Scientist: The target is a tyrosine-specific protein phosphatase domain-containing protein from Alteromonas, possibly just one domain of it: MADDNGRFPWFSLYGGKICFGNRPDTASWAPLLSAKVSHIATVQTRDENAADIRHQCLTSGLKWMWVPFETTSISASIEEAFLHQYLREITTVLKDGAHLYLHCDSTLSRCSLLFYALCHYNRLPSDSAYCALHSINPQANALSRRELKWAASLGHAALKG

The starting binder is a nanobody, numbered sequentially along its chain: EVQLQASGGGFVQPGGSLRLSCAASGATSRILLMGWFRQAPGKEREFVSAIINGDRTTHYYADSVKGRFTISRDNSKNTVYLQMNSLRAEDTATYYCAWRGIPLSDLDYDYWGQGTQVTVSS

Structure prediction before any mutation:
Amino acid sequence: MADDNGRFPWFSLYGGKICFGNRPDTASWAPLLSAKVSHIATVQTRDENAADIRHQCLTSGLKWMWVPFETTSISASIEEAFLHQYLREITTVLKDGAHLYLHCDSTLSRCSLLFYALCHYNRLPSDSAYCALHSINPQANALSRRELKWAASLGHAALKG
Amino acid sequence: EVQLQASGGGFVQPGGSLRLSCAASGATSRILLMGWFRQAPGKEREFVSAIINGDRTTHYYADSVKGRFTISRDNSKNTVYLQMNSLRAEDTATYYCAWRGIPLSDLDYDYWGQGTQVTVSS
């Protein structure tokens, strides 16, 4: 989400930029286009109407990426296998120079955890990953130490795979 | 598009065995998960077993079936099997095979078969 000055909290990674925020609404699309966003990544599920964002991306000429997950999946190991693939694909588009905007619900929890895992997958030291996370989500201190450890482990496990 | 056909269900006494098959056709998509789910009347669908084909192939089982069920795939990689041993009344359900691709750019990454009935009764 852009700040009060319309400025997005971009974090540079490889040749690309990434940030995250709330689900785009009608007022969000013009600022996203003005910020030269190339990809929207939807971290919401089908039941959360991810399809609407896909349709808006097609209409606006933006590329759409769907990286759904829920922290209450039927098997954590199966969900982690999918999450490993998402980290690889996000890294690939960033290496190609993408300006990538991730979104989830207003808690920003899933985006925060995915971003933190992405930092670890890309070998950022923990203190740098933590600072990057807070530069995008100042409310990230609402995430528990257990959740952050899980996300870091997810990023490290995806490297081994 | 992927089409899945599940077969091998039937009636069996407790302690018996069945082997379910899931044959895929039309699949050229990148598929990460190949698995089985089941649903008894009045209950939510639940995970049974899956093969995850990431950097290495891994086999997963729900706690309720560990040690009794074995998932496998043939050499052509277009048929997945569920060997069900030591069957119990609680295993009675419609068994669905499902394949899941990596969603990324498509909404249609899940593929489901029609299901095959398994009934365990004395």

How does it sit?

Colleague: All the structures and outcomes here are computed predictions about the interface, not measurements. The binder's CDR1, CDR2 and framework cover a helical face carrying the target's I78, A81, F82 and Q85, with binder D55 forming a salt bridge to target R88. In CDR3, L104 hydrogen-bonds backbone to backbone with the target's strand residue W66, while L107 lies against target A51, R54, W64 and W66.

Scientist: What about L to Y at position 33, D to N at 106 and Y to H at 109?

Colleague: That variant ranks far worse and has no reliable placement. In the parent, CDR1's L33 touches target I78 and F82, and CDR3's Y109 rests on W66, while D106 is peripheral. Disturbing either hydrophobic contact could be costly, but the swaps can't be separated.

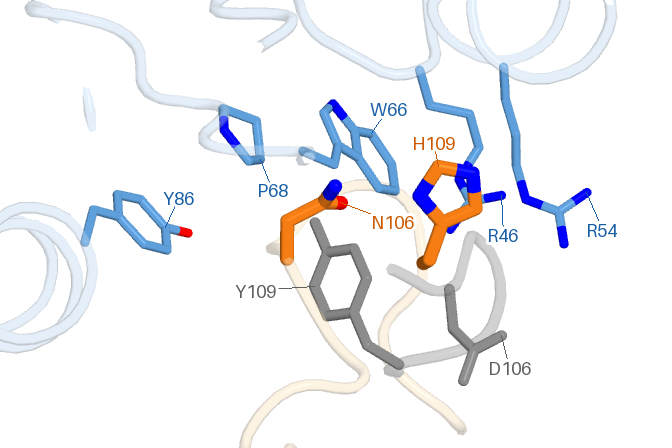
D to N at 106 and Y to H at 109, overlaid on the parent's pose near target R46, R54 and W66, with old side chains gray, new ones orange and target residues blue. Each close-up shows one of several predicted models, with close polar atoms joined by dashes; only those that persist from model to model count as bonds in the text.

Scientist: And R to Y at position 30, L to M at 32 and L to A at 107?

Colleague: Predicted affinity falls sharply, and the binding mode becomes uncertain. R30 only grazes the target, but L32 meets its F82 and Q85. Alanine at 107 may also leave too little side chain against target W64 and W66.

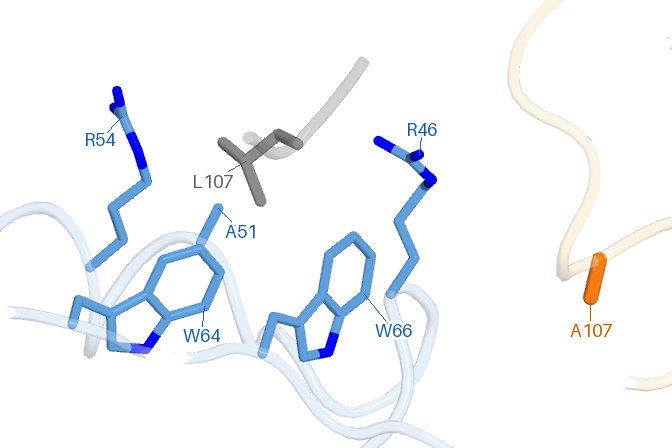
L to A at 107, overlaid on the parent's pose beside target R54, W64 and W66.

Scientist: Suppose CDR3 takes I to Y at position 102, S to D at 105 and Y to F at 109.

Colleague: It ranks much lower. The parent's I102 touches target Q85, and S105 skims R54 and W64. The swaps add a ring, introduce a charge and remove Y109's hydroxyl, but without a trustworthy pose the cause stays open.

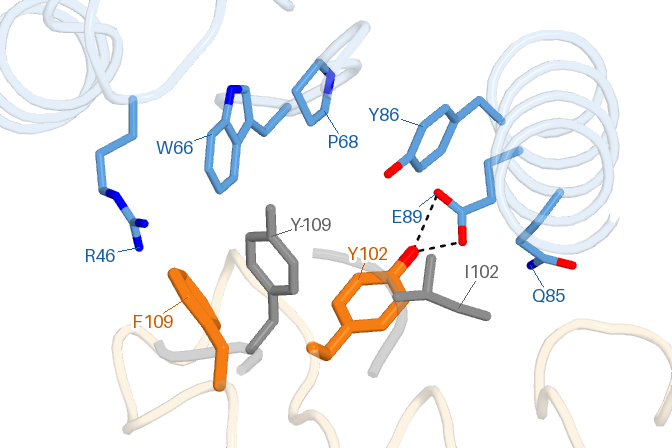
I to Y at 102 and Y to F at 109, with target W66, Q85 and Y86.

Scientist: How about L to N at position 33 with L to I at 107?

Colleague: This is expected to be a much weaker binder, with no dependable docking. Asparagine puts a polar group where leucine meets target I78 and F82, and isoleucine branches closer to the backbone, which at 107 hydrogen-bonds to target R46. Either might spoil the fit.

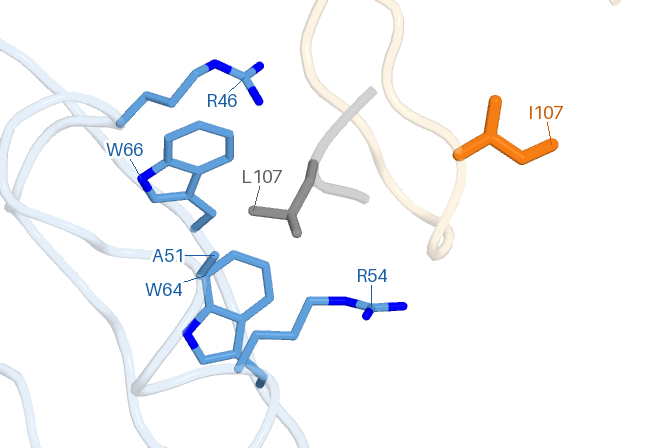
L to I at 107, overlaid on the parent's pose near target R46, W64 and W66.

Scientist: What do R to Y at position 100 and L to W at 107 do?

Colleague: The variant ranks far better and becomes the parent. Y100 touches target F82, as arginine did. W107 keeps leucine's contacts and the backbone bond, and also lies against target R46 and A50. Elsewhere, binder P103 reaches F82 and D110 gains a salt bridge with R46. The broad indole plausibly covers this aromatic and arginine-lined patch more fully, though either swap could supply the gain.

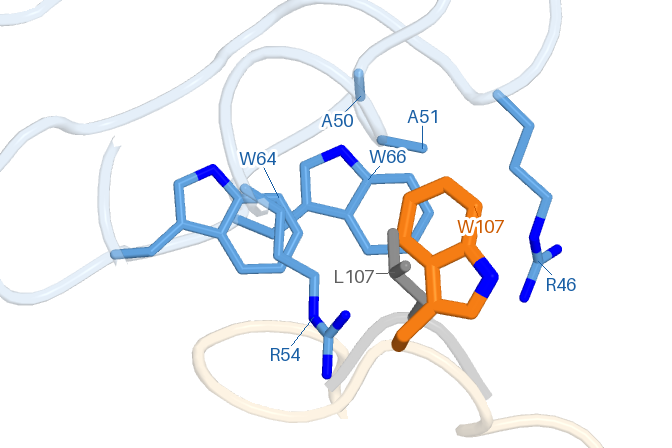
L to W at 107, among target R46, A50, A51, R54, W64 and W66.

Scientist: From there, G to A at position 101 and D to W at 106?

Colleague: It ranks far lower, with no convincing pose. These CDR3 residues only brush target F82 and W66, respectively, so contacts don't explain it. Perhaps the loop's shape depends on them.

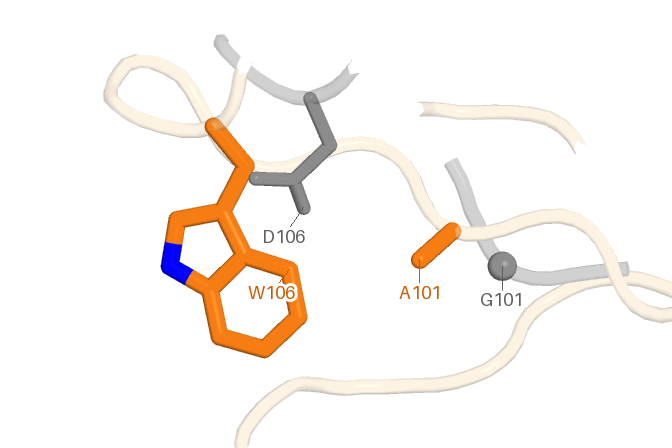
G to A at 101 and D to W at 106, with no target residue near enough to draw.

Scientist: And L to I at position 104 with W to D at 107?

Colleague: Predicted affinity drops steeply, and the placement is unreliable. Aspartate gives up the ring lying against target W64 and W66, and nearby arginines apparently don't compensate. Isoleucine might also disturb L104's backbone pairing with W66.

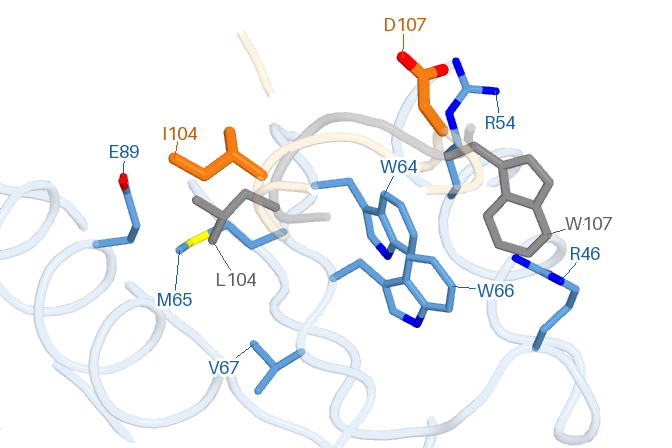
L to I at 104 and W to D at 107, near target R46, R54, W66 and E89.

Scientist: What about Y to V at position 100 alone?

Colleague: That ranks far worse, leaving the pose in doubt. Both tyrosine and the original arginine reach target F82, so I infer that this position needs length, which valine lacks despite being hydrophobic.

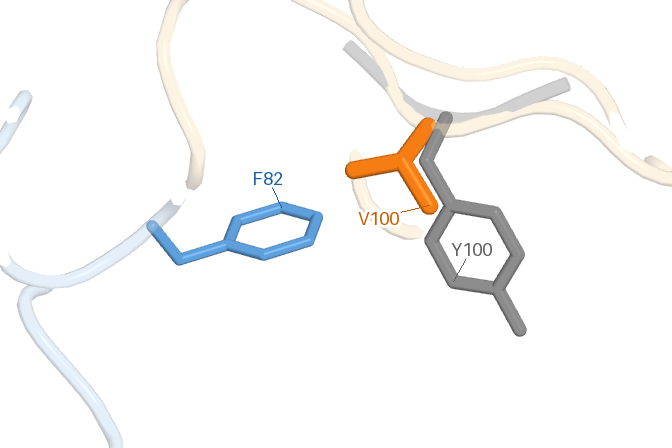
Y to V at 100, overlaid on the parent's pose beside target F82.

Scientist: How does L to I at position 32 fare with L to F at 104?

Colleague: A much weaker binder is expected, and no pose is credible. The parent's L32 meets target F82 and Q85, while L104 sits by W66 and E89. Both swaps stay hydrophobic, so shape may be the problem at either site.

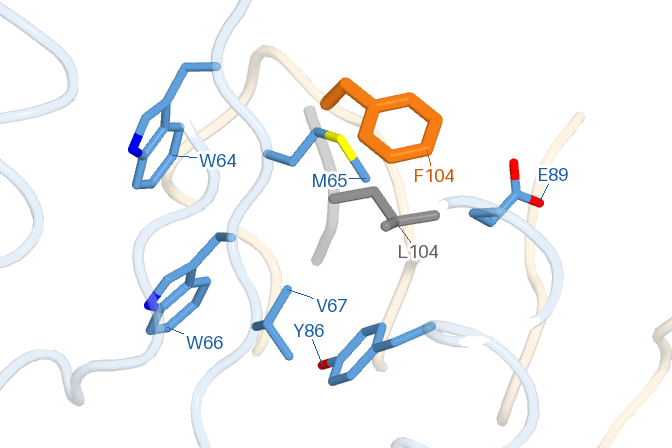
L to F at 104, beside target W66, Y86 and E89.

Scientist: And just L to F at position 32?

Colleague: It ranks higher and is the new parent. F32 retains target F82 and Q85 and adds A81. The larger, flat ring probably covers more of the helix, where alanine's small side chain leaves room.

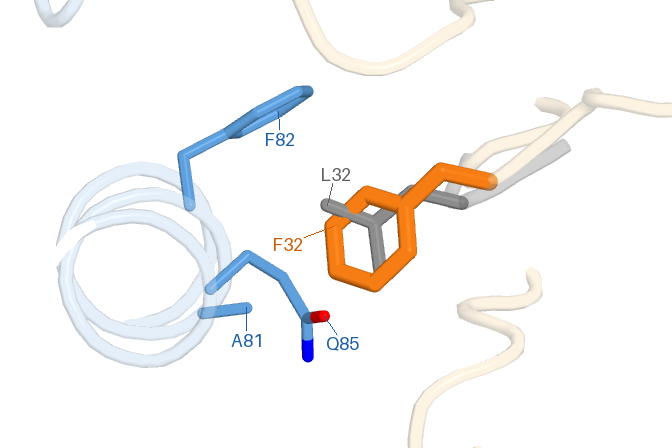
L to F at 32, with target A81, F82 and Q85.

Scientist: What happens with D to Q at position 55 and G to N at 101?

Colleague: The variant ranks much worse. The salt bridge to target R88 disappears, and neither new residue holds a lasting contact. Binder F32 leaves the helix, while I31 reaches target Q85 and R56 reaches G161. That suggests the binder shifts, though either swap could be responsible.

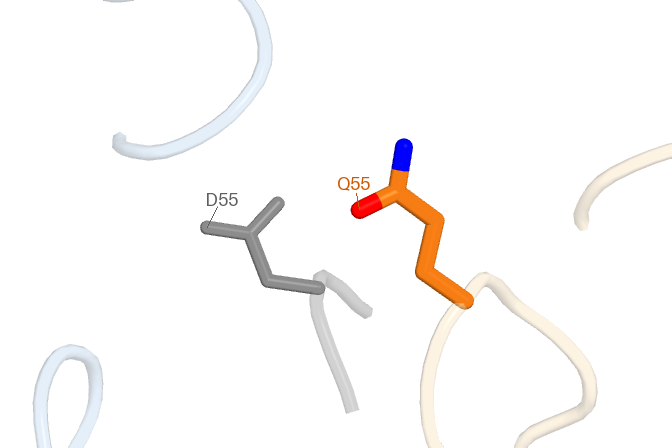
D to Q at 55, with the parent overlaid on the new pose and no target residue near enough to draw.

Scientist: What about P to W at position 103?

Colleague: Predicted affinity falls a long way, and the docking is uncertain. This CDR3 proline nestles among target W66, P68, F82 and Y86. Tryptophan is probably too bulky there, and it removes proline's restraint on the loop.

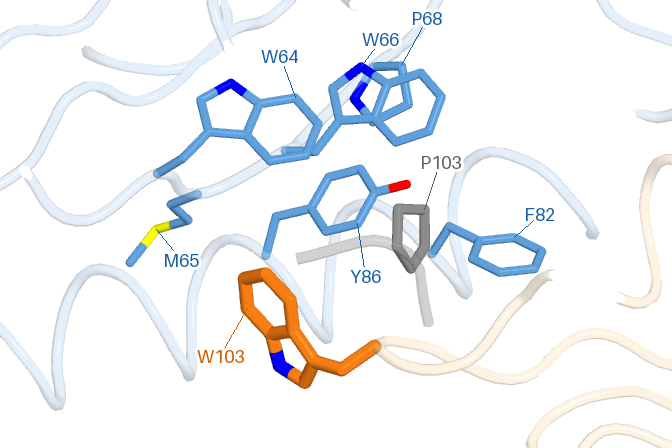
P to W at 103, overlaid on the parent's pose among target W66, P68, F82 and Y86.

Scientist: Take I to L at position 52, L to A at 104 and Y to H at 109.

Colleague: It ranks far lower. In CDR2, L52 loses target I78 and only grazes A81. A104 loses the W66 backbone pairing and E89, and H109 leaves W66, merely skimming R46. Binder I102 gains target F82, but P103 loses it, and D55's salt bridge and W107's backbone bond both go. The whole interface seems to loosen, with no single swap clearly to blame.

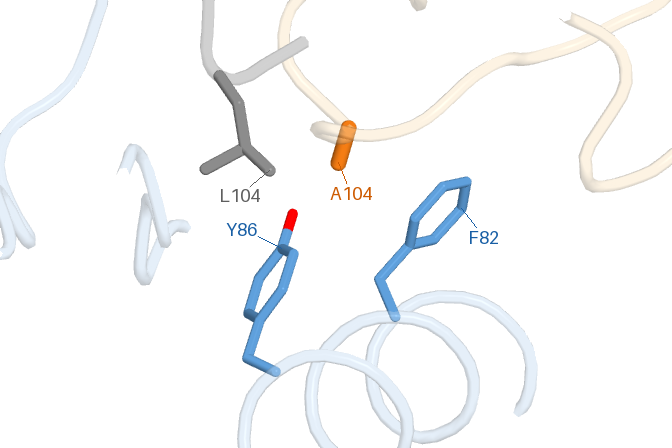
L to A at 104, with the parent overlaid on the new pose near target F82 and Y86.

Scientist: And F to R at position 32?

Colleague: That is expected to be a far weaker binder, without a reliable pose. A flexible, charged side chain replaces the ring on target A81, F82 and Q85, suggesting that this spot prefers nonpolar cover.

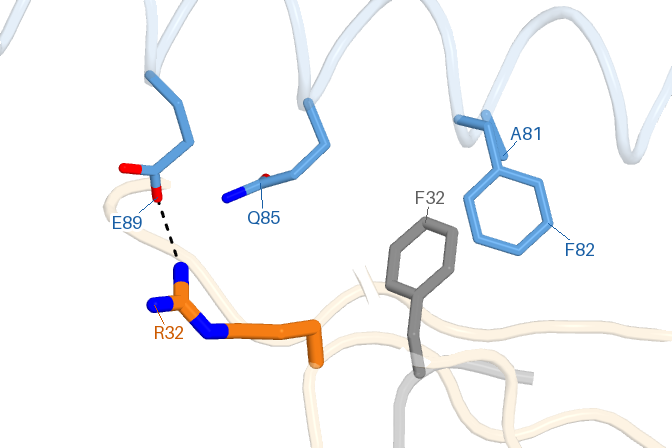
F to R at 32, near target A81, F82, Q85 and E89.

Scientist: How about S to F at position 29, D to Q at 55 and I to L at 102?

Colleague: Predicted affinity rises, so all of these carry forward. Q55 replaces the salt bridge with a hydrogen bond to target R88, and rests against R88 and G161. L102 keeps target Q85 and trades Y86 for F82. CDR1 position 29 has no stable contact before or after. Binder Y100, P103 and Y109 gain target T72, T71 and R46, respectively, while L33 loses I78 and P103 loses F82. The credit can't be divided, and since Q55 also appears in a much lower-ranked variant, its value may depend on context.

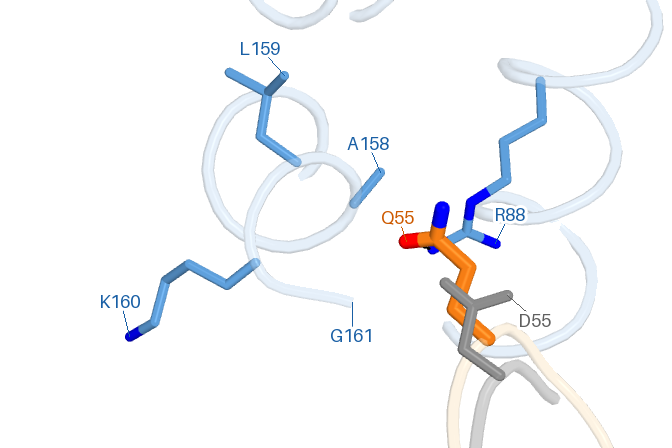
D to Q at 55, near target R88 and G161.

Scientist: Which design is best overall?

Colleague: That latest variant, which ranks far better than the start and has a confidently predicted interface. It carries F29, F32, Q55, Y100, L102 and W107: EVQLQASGGGFVQPGGSLRLSCAASGATFRIFLMGWFRQAPGKEREFVSAIINGQRTTHYYADSVKGRFTISRDNSKNTVYLQMNSLRAEDTATYYCAWYGLPLSDWDYDYWGQGTQVTVSS

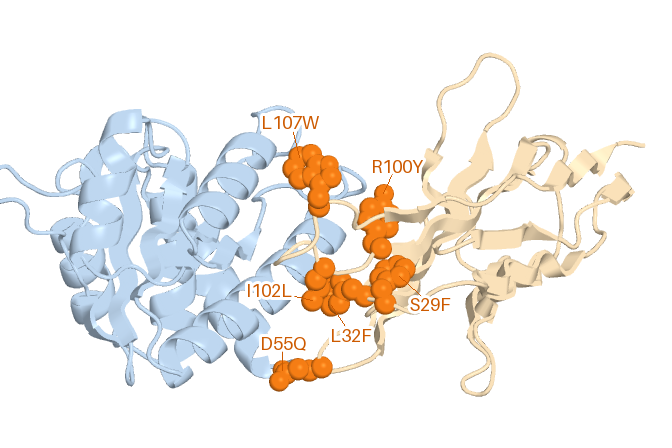
The final complex, with the target pale blue, the binder pale orange and side chains that differ from the start as orange spheres.

Scientist: So what does this target want from a binder?

Colleague: The predictions favor mostly nonpolar cover around the target's F82 and W66. Near F82, that means an aromatic ring at binder position 32, a long side chain such as tyrosine at 100, and aliphatic residues at 33 and 102, with I52, F37, F47 and Y60 covering the stretch from target I74 to A81. Near W66, they favor compact proline at 103, leucine at 104 with its backbone pairing, tryptophan at 107 and tyrosine at 109. Polar partners suit the target's arginines: glutamine or aspartate at 55 for R88, and D110 for R46.

The clearest things to avoid are arginine at 32, a short side chain at 100 and a bulky ring at 103. Shrinking 107 or replacing G101 or L104 also looks risky, although that evidence comes only from combined swaps.